The starting design was a 67-residue minibinder set against the Inhibitor I9 domain of subtilisin-like protease 2 from Trichophyton verrucosum.

Target sequence: QYIVTLKEGLTSAQIRDHKKWVSSVHRANLDSFAAGASGVETEGIMKHFHIHDLNMYSGGFDEKTVEDLSRNPYVKSVHPDQHVYLA

Starting binder sequence: SDLLAFRIAARELNAELFIFALRDSRGRWEYYVIEDGRVRRISRSEARRRILAEGDDYIVWPIRRRQ

Every structure and outcome described here was computed, and none was measured in an experiment.

The binder laid its first helix across the target's strands. Along that helix, Leu4, Ala5, Phe6, Ile8, Ala9 and Leu13 covered a hydrophobic surface formed by target Ile3, Phe49, Ile51, Leu54 and Met56. Salt bridges flanked the patch, joining binder Asp2 to target Lys47 and binder Glu12 to target Lys76. From the binder's fifth strand, Tyr58 rested against target Phe49 and hydrogen-bonded to the backbone of target His50. Each variant was compared with its parent sequence, the best design up to that point.

The first variant, F18L/D36N/I51V, left computed binding about where it had been. Phe18, in the binder's first strand, had touched target Ile51, and the smaller leucine did not. Binder loop positions 36 and 51 had no lasting contact before or after. The pose shifted, bringing binder Leu3 and Leu4 onto target Val84 while binder Ala5 left target Ile3, so gains and losses may have cancelled. The starting design remained the parent sequence.

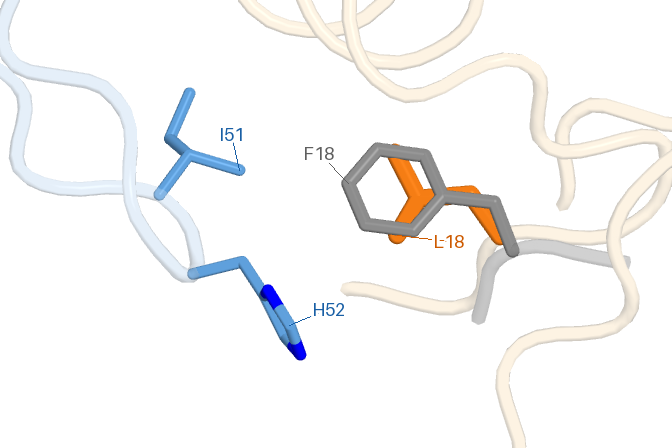
F18L is shown beside target Ile51 and His52, with the old side chain in gray, the new one in orange and target residues in blue. Throughout, dashed lines are the polar contacts of just the one model drawn; the description keeps to bonds found in a majority of the models.

I19T/E35R made no appreciable difference to the prediction and was not kept. It put a polar side chain in the binder's first strand and reversed a charge in the second, but neither position engaged the target. Binder Leu3 and Leu4 again settled onto target Val84, which was apparently not enough to help.

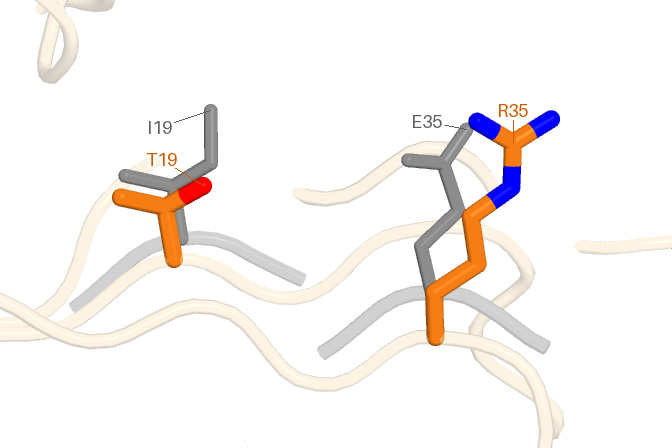
I19T and E35R are shown, with no target residue near enough to draw.

E30R/E54Q/P62N came out level with the parent sequence in the prediction, and the parent stayed. Of these binder strand residues, only Pro62 had grazed the target, at His52, and asparagine lost that touch. Binder Ala9 and Phe18 parted from target Ile51. Binder Glu12 gained packing against target Thr5, but also came near the like charge of target Glu8.

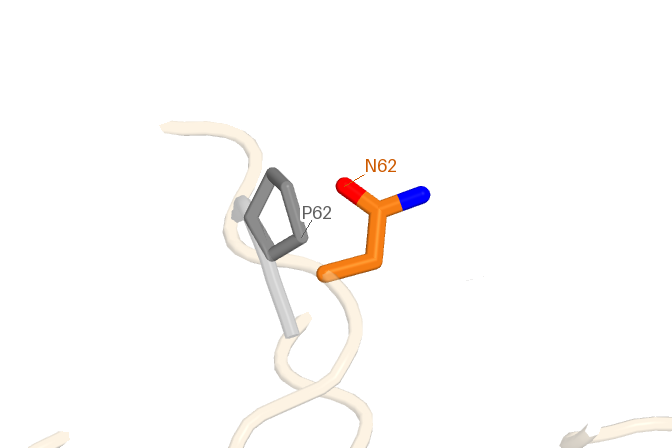
P62N is shown with the old binder superimposed on the new pose and no target residue within drawing range.

With A5V/I8H/P62L, computed binding again held steady, and nothing was carried forward. In the binder helix, valine at position 5 kept alanine's contacts with target Ile3 and Phe49 and also reached Met56. Histidine at position 8 kept only target His79, giving up isoleucine's contacts with Ile3 and Met56. Extra hydrophobic bulk on one turn may therefore have offset its loss on the next. Binder Leu62 made no lasting contact.

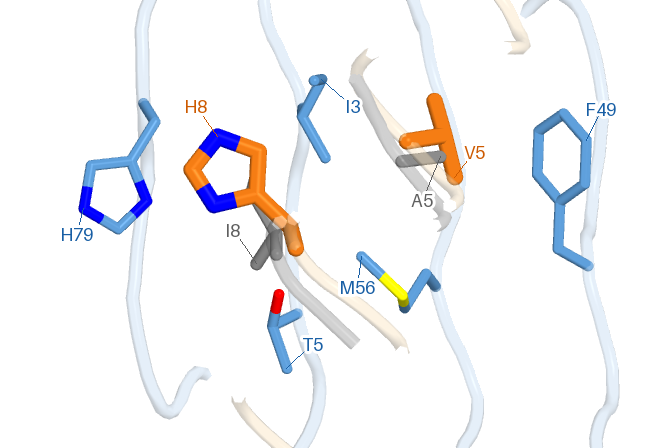
A5V and I8H are shown among target Ile3, Thr5, Phe49, Met56 and His79.

A9L/Y58F/W61Y was predicted to destabilize the complex severely and was discarded. The binder could no longer be placed reliably, so only the old contacts offered clues. Binder Ala9 had sat against target Ile51, where leucine may have been too large. Phenylalanine at binder position 58 lacked the hydroxyl that probably made the hydrogen bond to the target His50 backbone. Binder Trp61 had held no steady contact. No single substitution could be blamed.

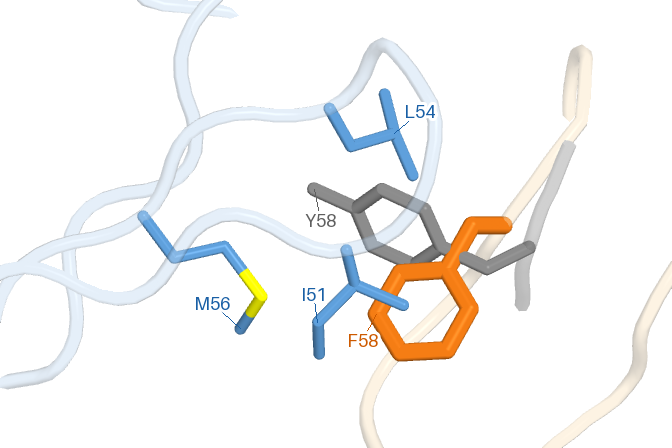
Y58F is shown with target Ile51, Leu54 and Met56, the old binder overlaid on the new pose.

I51V/W61Y came out ahead in the prediction and became the parent sequence. Binder Val51 made no lasting contact from its loop, while Tyr61, in the fifth strand, only brushed target His52. Elsewhere, binder Leu3 gained target Val84, and binder Leu4 gained target Gln82 and Val84. The same gains had appeared in neutral variants, so the contacts did not readily explain the improvement. The result did suggest that W61Y alone had not caused the preceding collapse.

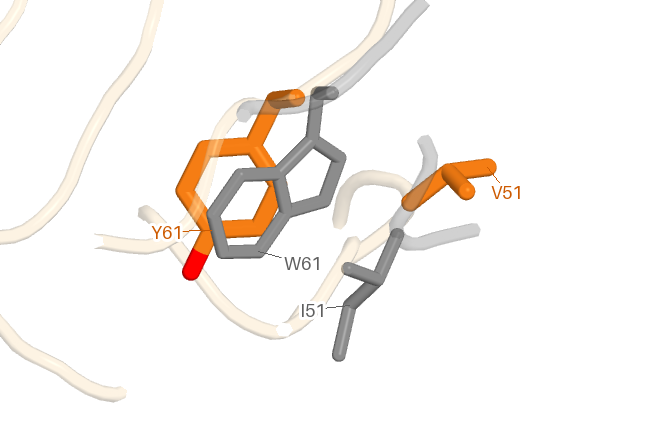
W61Y and I51V are shown, with no target residue close enough to include.

Computed binding went up sharply with R7L/I19T/E35R, and all three substitutions were carried forward. Arg7, in the binder helix, had only skimmed target Val84, whereas leucine packed against it, matching one branched hydrophobic side chain with another. Binder positions 19 and 35 still made no steady contact. Because I19T/E35R had been neutral by itself, R7L was the likeliest cause, although that earlier test had used a different parent sequence. The gain came despite the loss of a salt bridge between binder Asp57 and target Lys47.

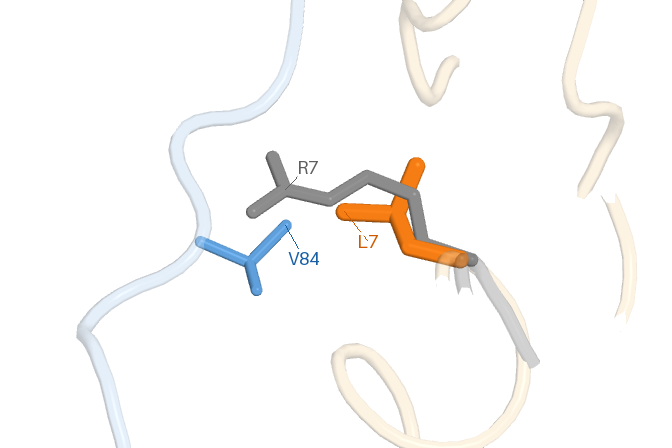
R7L is shown next to target Val84.

F6M/D36N/A53Y fell behind in the prediction and was dropped. Binder Phe6 had spanned target Phe49 and Ile51, but methionine reached only Phe49. In the fourth strand, binder Ala53 had scarcely met target His50, whereas tyrosine lay against target Ile51 and His52 and hydrogen-bonded to both the backbone and side chain of His52. Binder Asn36 stayed out of contact. One reading is that the new hydrogen bonds could not repay the loss of an aromatic ring from the hydrophobic patch, though the tyrosine itself may have carried a cost.

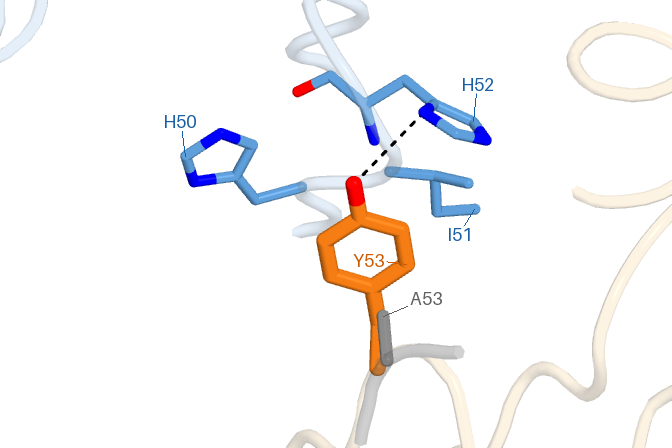
A53Y is shown with target His50, Ile51 and His52.

R11H/E12L/R65F sent computed binding far down, leaving the parent sequence in place. Leucine at binder position 12 still lay against target Leu54 and Lys76 and added Thr5, but it could not replace glutamate's salt bridge to Lys76. Binder positions 11 and 65 lost their faint contacts with target His79 and His52, respectively. Binder Phe6 and Tyr58 also both came off target Phe49. Losing the charge pair may have loosened the helix, although removing the two arginines could also have contributed.

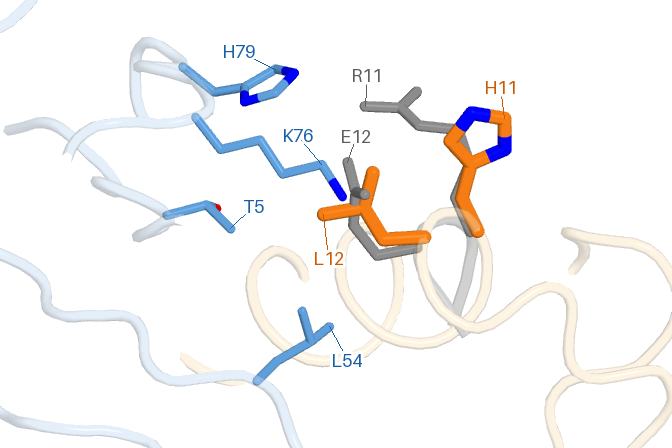
E12L and R11H are shown with target Thr5, Leu54, Lys76 and His79.

I8H/A9P/E12A came out far behind in the prediction and was not retained. No dependable bound arrangement emerged. In the parent sequence, binder Ile8 had covered target Ile3, Met56 and His79, Ala9 had lightly touched the hydrophobic patch, and Glu12 had paired with target Lys76. Proline lacks the backbone NH needed within a helix, and alanine cannot form a salt bridge, so both were plausible causes. I8H had been tolerated earlier, but in the company of A5V and P62L.

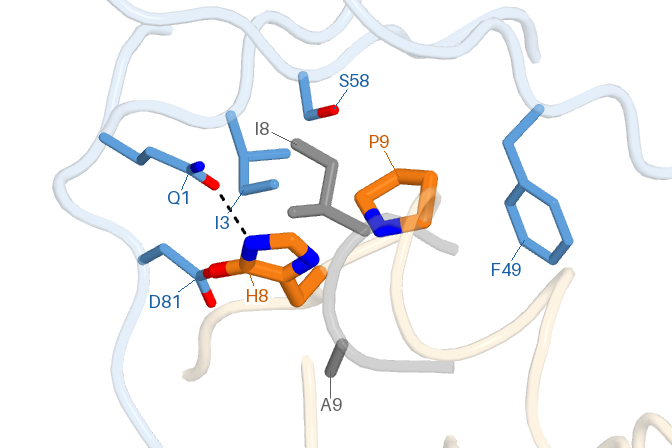
I8H and A9P are shown with target Gln1, Ile3, Phe49, Ser58 and Asp81, the old binder superimposed on the new pose.

L4H/L13I was predicted to destabilize the complex and was set aside. Histidine at binder position 4 kept leucine's contacts with target Ile3, Asp81 and Val84, and added hydrogen bonds to Asp81 and the Gln82 backbone. Farther along the helix, isoleucine at position 13 kept target Leu54 but lost His52, and binder Val60 came away from target Ile51. The cost of burying a polar ring, or the poorer fit of a beta-branched residue in a helix, may have outweighed the added bonds.

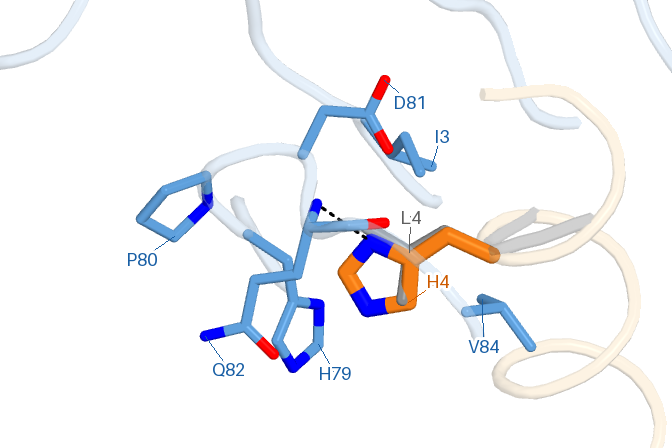
L4H is shown among target Ile3, His79, Pro80, Asp81, Gln82 and Val84.

With D2Q/Y58L, computed binding went down steeply, and the parent sequence stood. Neutral glutamine at binder position 2 still touched target Phe49 but lost the salt bridge to Lys47. Leucine at binder position 58 kept neither tyrosine's packing against target Phe49 nor its hydrogen bond to the His50 backbone. Binder Ser1, Ala5 and Phe6 each lost a contact too, suggesting that one or both of the replaced residues had helped seat the start of the helix.

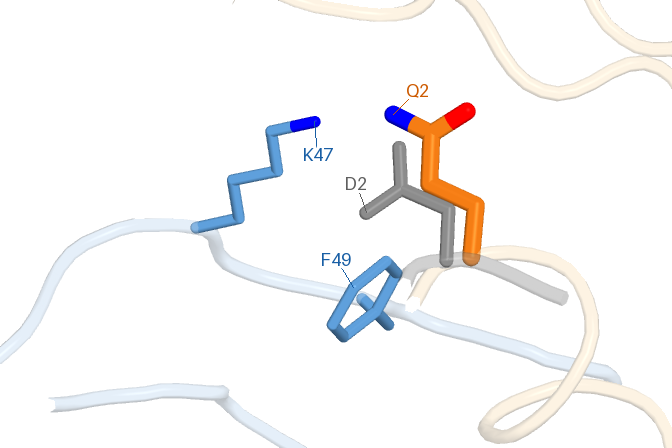
D2Q is shown beside target Lys47 and Phe49.

L17I/E30H/P62E was predicted to stabilize the complex and became the new parent sequence. All three positions lay in binder strands, and none held a steady target contact before or after, so the contacts did not account for the gain. Isoleucine generally suits strands and proline often disrupts them, which made an effect on the binder's own fold conceivable. However, two earlier variants that replaced Pro62 had been neutral.

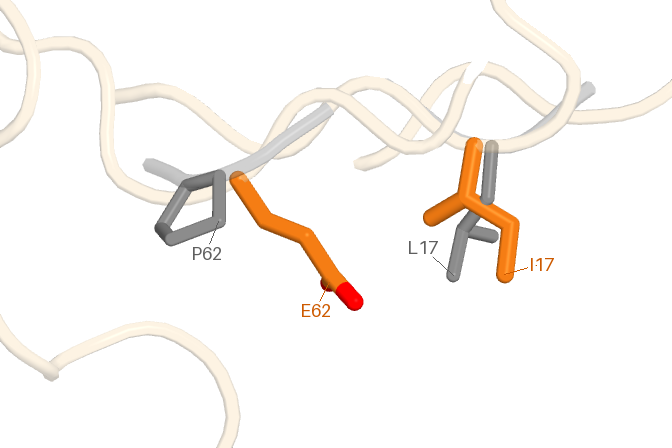
L17I and P62E are shown, with no target residue near enough to appear.

S1K/Y32M/Y58H brought a large drop in computed binding and was rejected. Binder Ser1 had made a backbone hydrogen bond to target Asp81, whereas lysine only grazed that residue and its surroundings. Methionine at binder position 32, in the second strand, lost tyrosine's contact with target Leu86. Histidine at binder position 58 held neither target Phe49 nor His50, and binder Asp2 and Leu3 lost packing as well. New hydrogen bonds from binder Glu12 to target Lys76 and Ser77 apparently did not compensate.

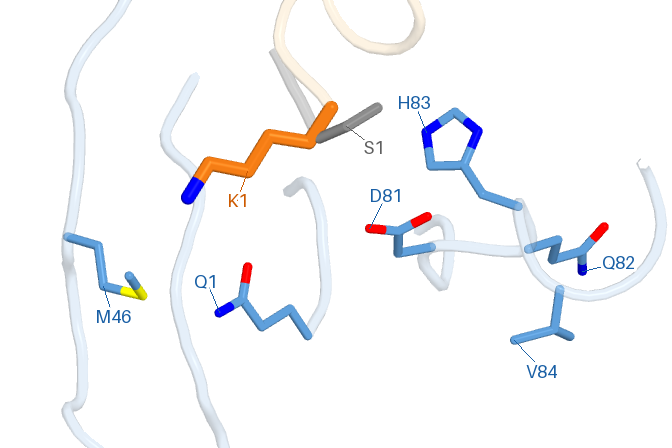
S1K is shown with target Gln1, Met46, Asp81, Gln82, His83 and Val84.

The best design overall carried R7L/L17I/I19T/E30H/E35R/I51V/W61Y/P62E. It came out far ahead of the starting design in the prediction, with a confidently modelled interface.

Final binder sequence: SDLLAFLIAARELNAEIFTFALRDSRGRWHYYVIRDGRVRRISRSEARRRVLAEGDDYIVYEIRRRQ

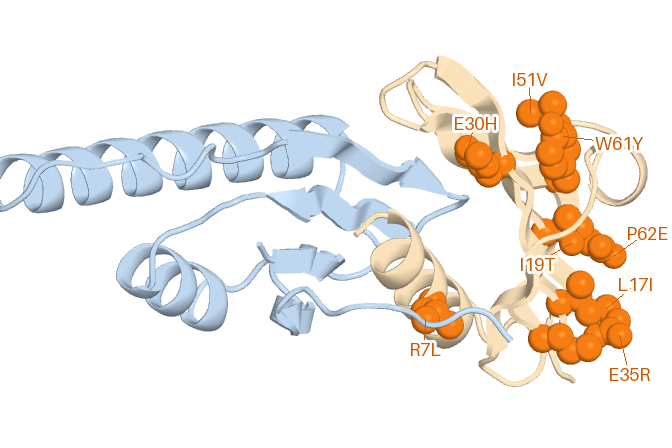
The whole final complex is shown with the target in pale blue, the binder in pale orange and the side chains that differ from the start as orange spheres.

Against this target, the predictions favored a binder helix with a continuous hydrophobic face. Leu3, Leu4 and Leu7 gathered around target Val84, while Ala5, Phe6, Ile8 and Leu13 covered target Ile3, Phe49, Ile51, Leu54 and Met56. Leucine at position 7 was the best-supported single gain. Acidic side chains at binder positions 2 and 12 paired with target Lys47 and Lys76, and tyrosine at position 58 supplied both a ring for target Phe49 and a hydrogen bond to the His50 backbone. At the edges, binder Val60 and Ile63 met target Ile51 and His52, and binder Tyr32, Arg38 and Val39 held the target's terminal Leu86 and Ala87.

The predictions disfavored variants that removed either acid, replaced Tyr58, or put leucine or proline in place of the binder's small Ala9, although each such substitution came with others. They also disfavored variants that gained hydrogen bonds while giving up hydrophobic packing. What they favored was an unbroken helix with a nonpolar face, a salt bridge near each end and a tyrosine alongside.